Side chains at the interface of a minibinder and a four-helix bundle

A phenylalanine in a loop near the N terminus marks this site on the target, a four-helix bundle protein from Gemmatimonadota. Beside it lie a hydrophobic stretch of helix, a run of arginines and a proline-rich tail.

The target sequence is: MKPHERFVAWQQCHRLTLLTYQLTQAFPKSELYGITSQMRRSAYSAAANIVEGCAKRGASEFRRFLDISLGSLAELSYFALLARDLKFLSHDAWLEFERVHEVAGKTTMGLHRAMARRAARGPQTFKPPNRQTA

The starting binder, 73 residues long, is: MTLSEHLRKLLKESLGEEVKNMNYEELKKFLYDEHFLLEFKAYVDGMNEDYRDIDDDTAWKIIDKILEEVKKQ

Co-folded model of the target and the binder:
């Protein structure tokens, strides 16, 4: 299993990316290089920056890429709102998108805060307590 | 939502495909892991402000509880 695949934040951003591709399939073809392209790019950028961040050395570098992911998620949220207001997304499709986007954002932010705490404390080895029943 | 409910949701909805075919010993090895501890703490920190930055002992207690429930099944 690759390093990024163990992060829930990545899994949720990847799920959001797949949903974004699914929902934008019905957008007008005139938007293929407009809002469709922009939404898809914002979505996979969120996931891809988690992949790049976890390939780097140290929590501080990981945080920098998580910041980029959070920015991409914010941009994607705007494009989803725009797509709804332009009637490219039904109300129900937009609600489904918002639920998935919220989880991706929350998990990415939680990981960002966890990396902030790790960077502030310096390198430490996490070990489970002595768990004889483990 | 309690920490136990958050952990069950994490395992079912976010990690479900990875863990759904694990036997008890595989699941124990997966959960008793420093990376998983980090993931669980980061997850609840993001999902519920009441669980911002829980300590390791609290997180391990919940992991122990879930493993005991699975062992009894």
């Amino acid at each position: 299993m690759k390093p990024h695949e163990r992060f829930v934040a990545w899994q949720q951003c990847h799920r959001l990316t797949l949903l974004t591709y699914q929902l934008t399939q019905a957008f007008p073809k005139s938007e293929l290089y407009g809002i469709t392209s922009q939404m898809r790019r914002s979505a996979y950028s969120a996931a891809a920056n988690i992949v790049e961040g976890c390939a780097k050395r140290g929590a501080s570098e990981f945080r920098r890429f998580l910041d980029i992911s959070l920015g991409s998620l914010a941009e994607l949220s705007y494009f989803a709102l725009l797509a709804r207001d332009l009637k490219f997304l039904s109300h129900d499709a937009w609600l489904e998108f918002e639920r998935v986007h919220e989880v991706a954002g929350k998990t990415t932010m939680g990981l960002h805060r966890a990396m902030a705490r790790r960077a502030a404390r310096g390198p430490q080895t996490f070990k489970p307590p002595n768990r004889q029943t483990a | 939502m309690t920490l136990s409910e958050h952990l069950r949701k994490l395992l079912k909805e976010s990690l479900g495909e990875e863990v759904k075919n694990m036997n008890y010993e595989e699941l124990k090895k997966f959960l008793y892991d420093e990376h998983f501890l980090l993931e669980f703490k980061a997850y609840v920190d993001g999902m519920n402000e009441d669980y911002r930055d829980i300590d390791d002992d609290t997180a391990w207690k919940i992991i122990d509880k879930i493993l005991e429930e699975v062992k009894k099944q």

Every structure and outcome here is a computed view of the interface, with nothing measured at the bench.

At the start, the binder lays helix 3 across the target's Phe7, Val8, Leu111 and Met115. Helix 1 meets the target's N-terminal segment, and helix 4 reaches its tail.

The first mutant, E39V, is predicted to bind more tightly than the starting design. In helix 3, Glu39 rests against the target's Phe7 and hydrogen-bonds to the backbone of Val8. Valine gives up that bond and sits against the target's Arg6 and Phe7, a surface that probably suits a compact nonpolar group. The binder shifts: its Leu10 and Leu15 draw away from target Val8, its Glu18 replaces Asp33 as the partner of target Arg6, and its Ser14 gains a backbone hydrogen bond with target Gln11. This becomes the current lead.

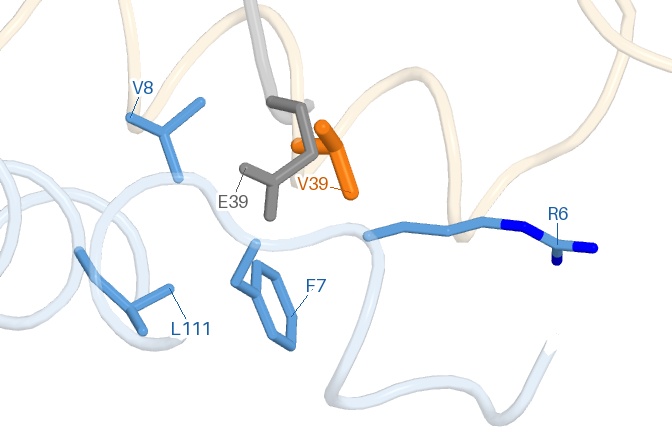
E39V, with the old side chain in gray, the new one in orange, and target residues Arg6, Phe7, Val8 and Leu111 in blue. Throughout, dashed lines are the polar contacts of just the one model drawn; the text follows the consensus of the predictions, so the two can differ.

Y32R leaves predicted binding about the same. The binder's loop residue Tyr32 lies against the target's Arg131, whereas arginine only grazes Asn130 and Ala134 in the same tail. This design seems able to spare the contact, but the mutation is not kept.

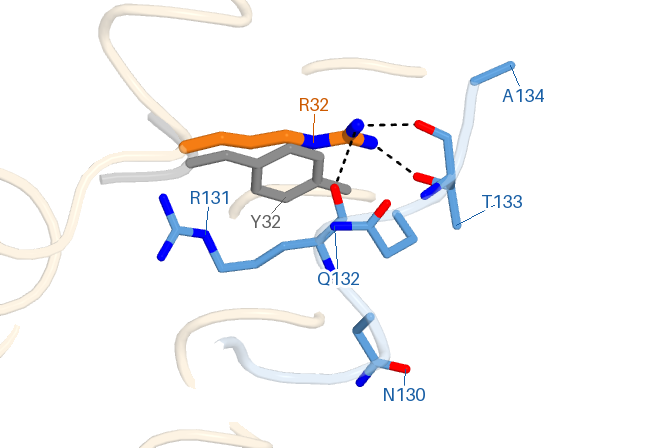
Y32R beside the target's tail from Asn130 to Ala134.

With V39A, the binder is predicted to bind much more weakly. Alanine still touches the target's Arg6 and Phe7, but binder His35 loses its hold on target Pro3 and Phe7, and the salt bridge from binder Glu18 breaks. New contacts elsewhere do not compensate. Valine's branched bulk may be what keeps these neighbors in register.

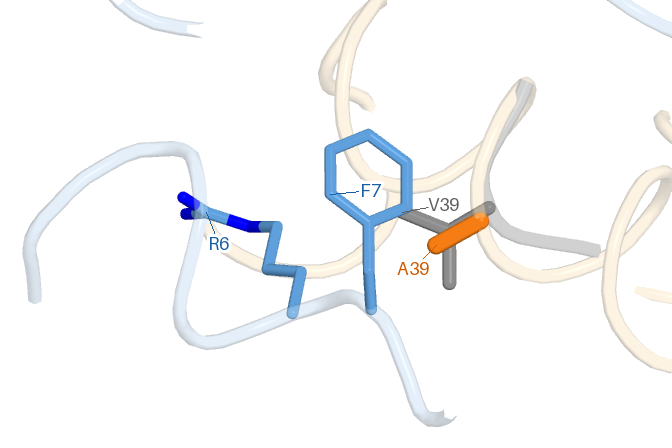
V39A with the target's Arg6 and Phe7.

W60K is predicted to bind about as tightly as the current lead, which stays. Here Trp60, in helix 4, leans on the target's Pro128. Lysine finds no lasting partner and the binder shifts, moving its Lys41 away from the target's Arg121. Relief of that repulsion may offset the lost ring.

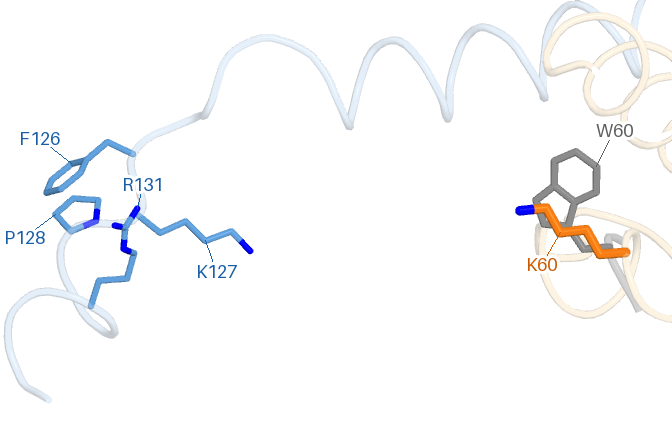
W60K near the target's Phe126, Lys127, Pro128 and Arg131.

Much weaker binding is predicted for D45S. Asp45, in helix 3, sits against the target's Gly110 and Arg113, holding the arginine through a salt bridge and a backbone hydrogen bond. With serine, the binder cannot be placed reliably. A short neutral side chain cannot replace the ion pair, which is the likely cost.

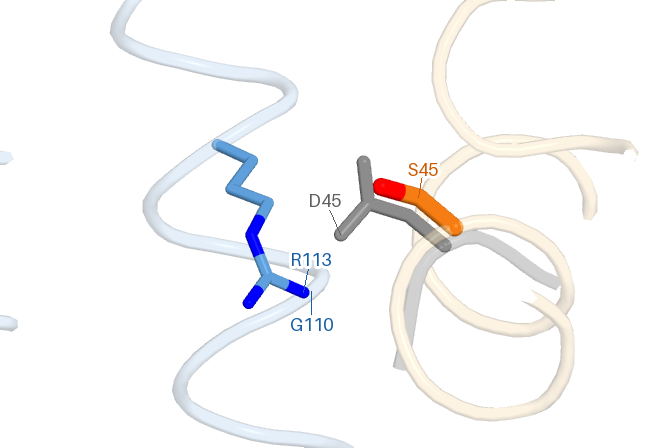
D45S with the target's Gly110 and Arg113.

The S14Y mutant is also expected to bind far more weakly. Ser14, in helix 1, makes the backbone hydrogen bond with the target's Gln11, and the tyrosine version has no well-defined binding position. Such a close approach may leave too little room for an aromatic ring.

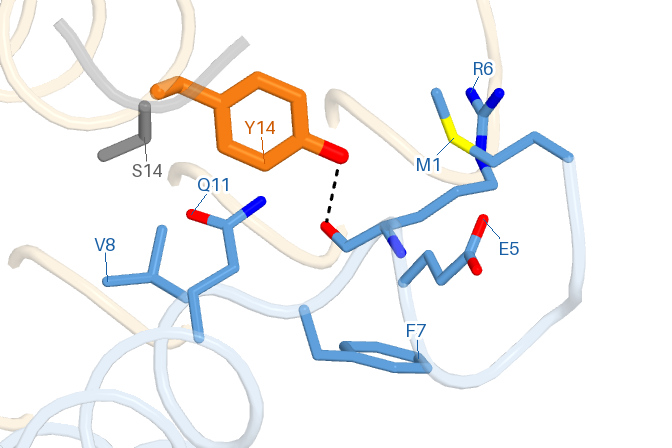
S14Y among target residues including Arg6, Phe7, Val8 and Gln11.

D53G is predicted to bind more tightly. Asp53, in the loop after helix 3, touches the target's Arg117 but no longer forms the salt bridge it had at the start, and glycine makes only glancing contact. The contacts alone do not explain the gain, though glycine may let the loop turn more easily. The current lead is now E39V/D53G.

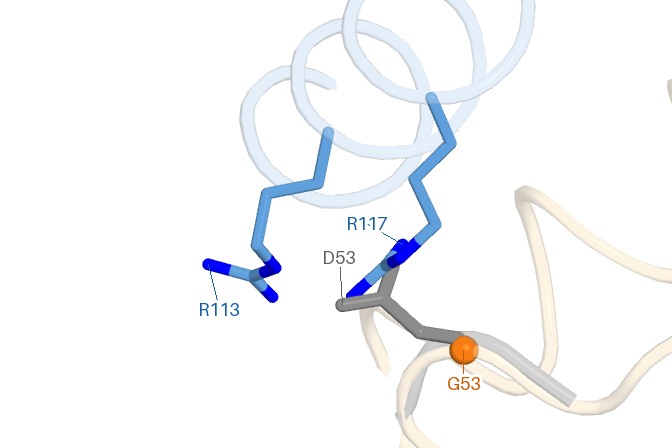
D53G near the target's Arg113 and Arg117.

D33S weakens predicted binding sharply. Neither aspartate nor serine at this binder loop position has a persistent partner on the target, yet the binder moves. Asp33 comes just before helix 3 and might help set its starting geometry, but the interface offers no direct explanation.

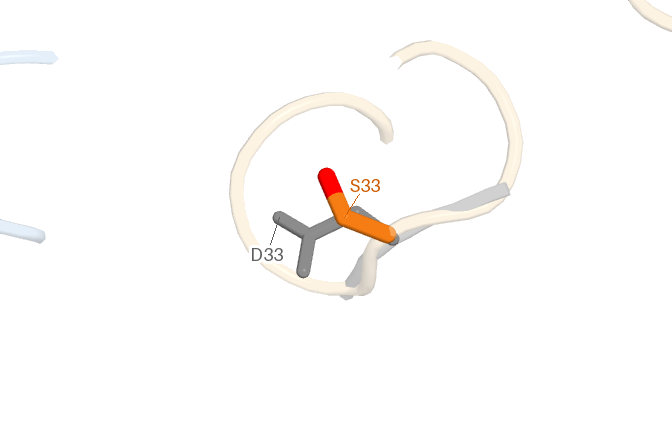
D33S, with the old binder laid onto the new pose and no target residue close enough to draw.

D45S, now made on the lead carrying Gly53, is again predicted to bind much more weakly. In this background the binder's Asp45 pairs with both Arg113 and Arg117 of the target, and serine once more leaves the complex ill-defined. The repeat strengthens the case that this carboxylate anchors the helix.

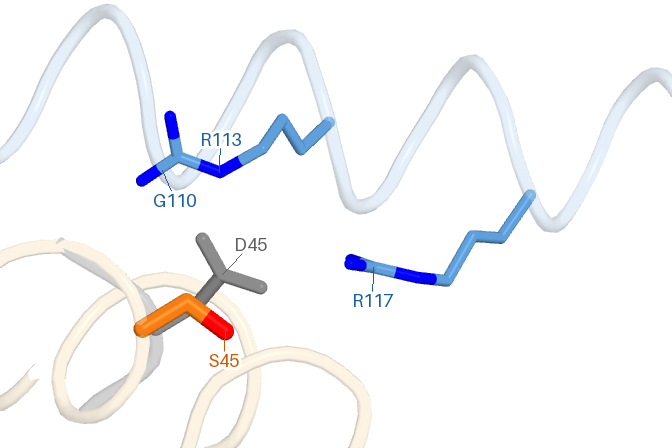
D45S laid onto the earlier design's pose, with the target's Gly110, Arg113 and Arg117.

For D57S, the prediction is far weaker binding. Neither side chain at this helix 4 position keeps contact with the target, but the binder shifts and its Trp60 comes off the target's Phe126. The effect looks indirect, perhaps through the placement of helix 4 or the loss of negative charge near a basic surface.

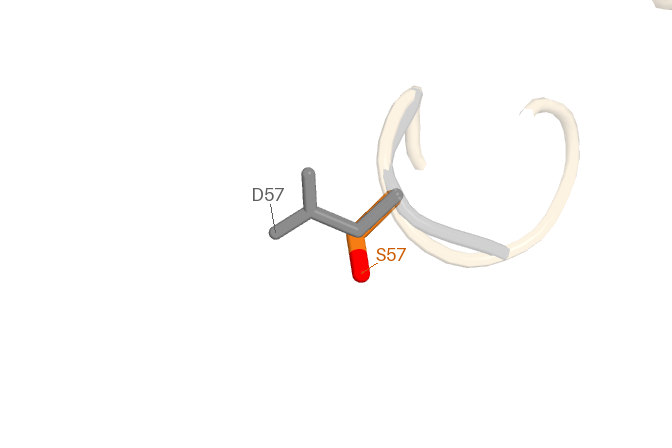
D57S, with the old binder laid onto the new pose and no target residue within drawing range.

Y32R, repeated on the current lead, is predicted to bind much more weakly. The binder's Tyr32 again lies against the target's Arg131, but this time the arginine mutant has no dependable docking position. Repulsion between the arginines is plausible, although it does not explain why the mutation was tolerated before D53G. The outcome apparently depends on the background.

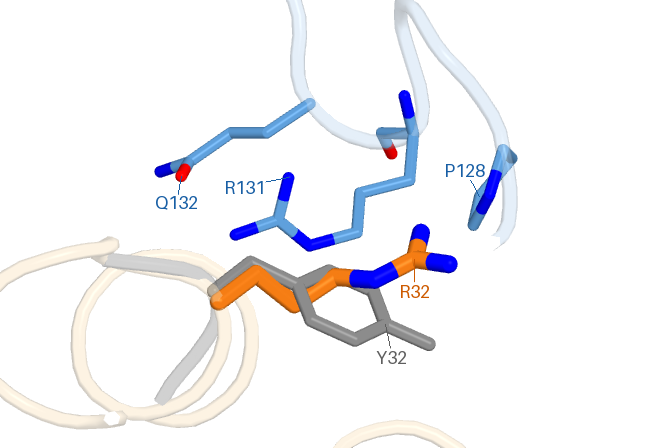
Y32R laid onto the earlier design's pose, with the target's Pro128, Arg131 and Gln132.

M47F brings a large drop in predicted affinity. Met47, toward the end of helix 3, fits against the target's Val103 and Thr107, and with phenylalanine the binder's placement becomes uncertain. Both residues are hydrophobic, so shape is the likelier issue: methionine can bend along a helix surface where a rigid ring cannot.

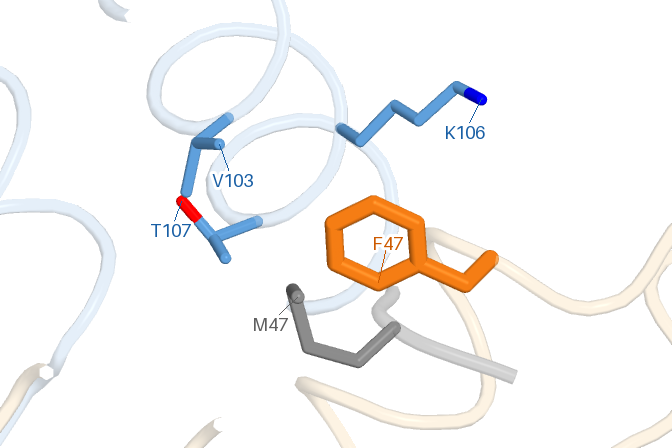
M47F with the target's Val103, Lys106 and Thr107.

The K41V mutant is predicted to bind more tightly. Lys41, in helix 3, holds a positive charge close to the target's Arg121. Valine only brushes the target's Ala114 and Arg117, but binder Asp56 now forms salt bridges with target Arg118 and Arg121. Removing the lysine probably lets those pairs form. Separating the like charges cannot be the whole story, since D33S and D57S also did that. The current lead becomes E39V/K41V/D53G.

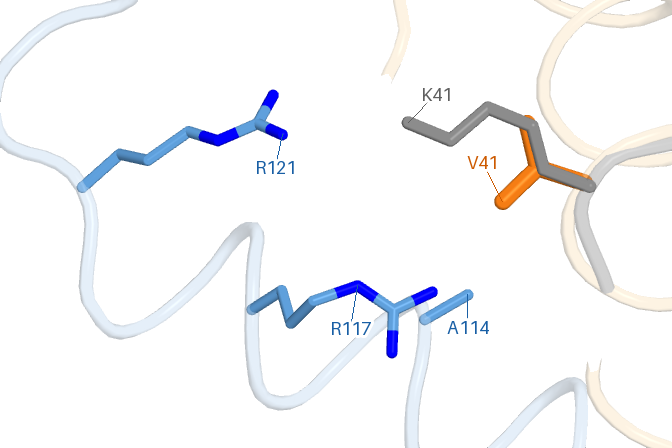
K41V with the target's Ala114, Arg117 and Arg121.

A42Y is expected to bind far more weakly. The methyl group of Ala42, midway along helix 3, meets the target's Leu111, and tyrosine yields no convincing complex. The helices approach closely here, so a large ring would probably wedge them apart.

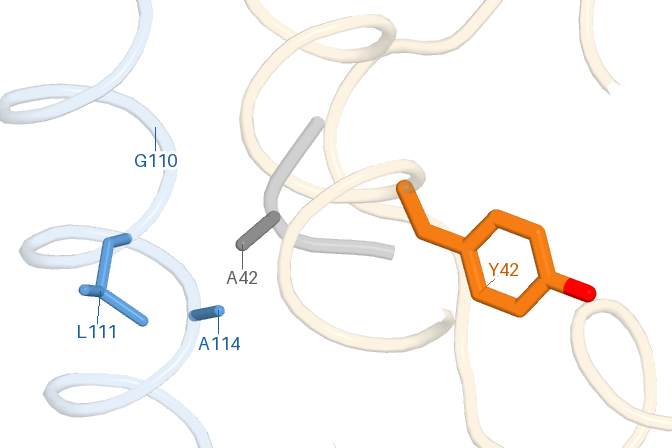
A42Y laid onto the earlier design's pose, with the target's Gly110, Leu111 and Ala114.

Predicted binding falls steeply with W60D. The binder's Trp60 now nestles among the target's Phe126, Pro128, Pro129 and Arg131, and the aspartate mutant cannot be docked with any certainty. A small carboxylate is probably a poor substitute for an indole against these rings. Lysine may have been tolerated earlier because tryptophan was then less engaged, though both the substitution and the background differ.

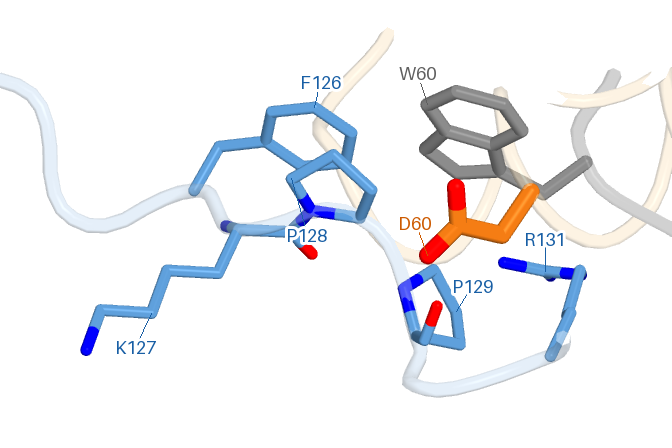
W60D laid onto the earlier design's pose, with target residues including Phe126, Pro128, Pro129 and Arg131.

With K28Y, the binder is predicted to bind much more weakly. Lys28, in helix 2, lies along the target's Gln132 and hydrogen-bonds to its backbone, whereas tyrosine merely skims the neighboring Arg131. Some new contacts form with target Arg6 and Pro129, but helix 1 loses contacts with the target's Met1, Arg6 and Gln11. The lysine's long, flexible reach may help hold the whole arrangement.

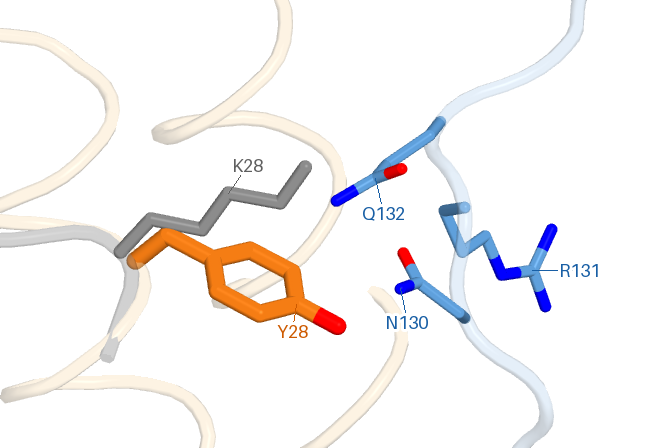
K28Y beside the target's Asn130, Arg131 and Gln132.

L10F, too, is predicted to bind far more weakly. Leu10, in helix 1, scarcely reaches the target's Val8. Phenylalanine makes fuller contact, yet binder Trp60 loses target Pro128. The larger ring might disturb the packing of the binder's own helices, though the contacts do not establish that.

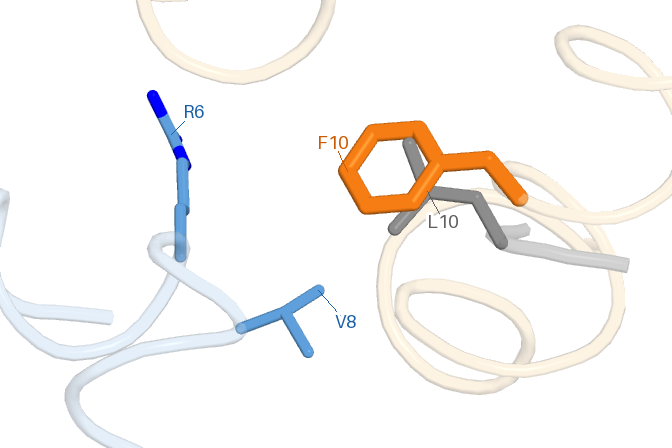
L10F with the target's Arg6 and Val8.

L38P gives much weaker predicted binding. Leu38, in helix 3, sits among the target's Phe7, Leu111, Met115 and Arg118. Proline trades all of these for target Phe126, and binder His35 lets go of target Pro3 and Phe7. Being short and lacking an amide hydrogen, proline probably both empties the pocket and distorts the helix.

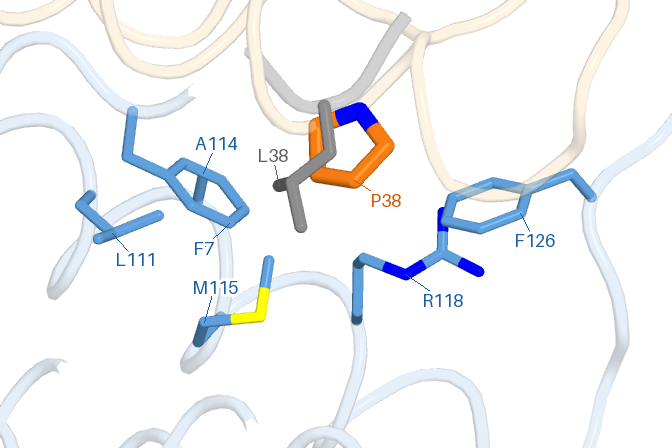
L38P among target residues including Phe7, Leu111, Met115, Arg118 and Phe126.

The best design of the series is E39V/K41V/D53G, which has a confidently modelled interface and is predicted to bind far more tightly than the start.

Its sequence is: MTLSEHLRKLLKESLGEEVKNMNYEELKKFLYDEHFLLVFVAYVDGMNEDYRGIDDDTAWKIIDKILEEVKKQ

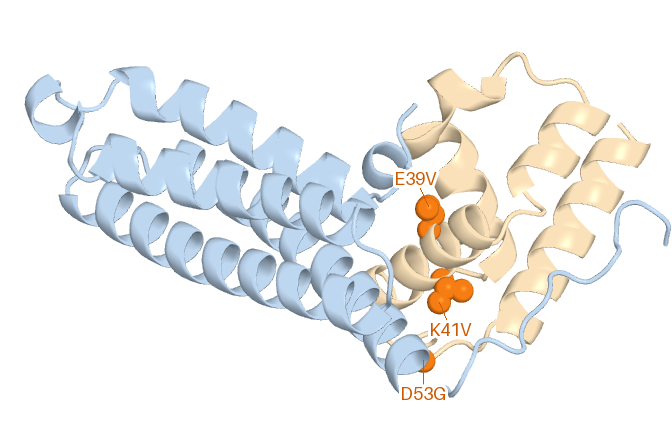
The final complex, with the target in pale blue, the binder in pale orange and the E39V/K41V/D53G changes as orange spheres.

Against this target, the predictions favor a binder whose helix 3 presents closely fitted nonpolar side chains: leucine at 38 in the pocket beside the target's Phe7, valine at 39 against its Arg6 and Phe7, alanine at 42 against its Leu111, and flexible methionine at 47 against its Val103 and Thr107. They also favor acids facing the target's arginines, with binder Asp45 meeting Arg113 and Arg117 and binder Asp56 meeting Arg118 and Arg121, alongside a neutral residue at 41 and glycine at 53. The binder's Trp60, Tyr32 and Lys28 hold the target's tail, although the importance of the first two appears to vary with the design.

The changes to avoid in the binder are aromatic rings at 10, 14, 28, 42 and 47, a side chain as small as alanine at 39, proline at 38, positive charge at 41 and aspartate at 60. The predictions also favor keeping the aspartate at 45, and those at 33 and 57 even though they make no lasting contact with the target.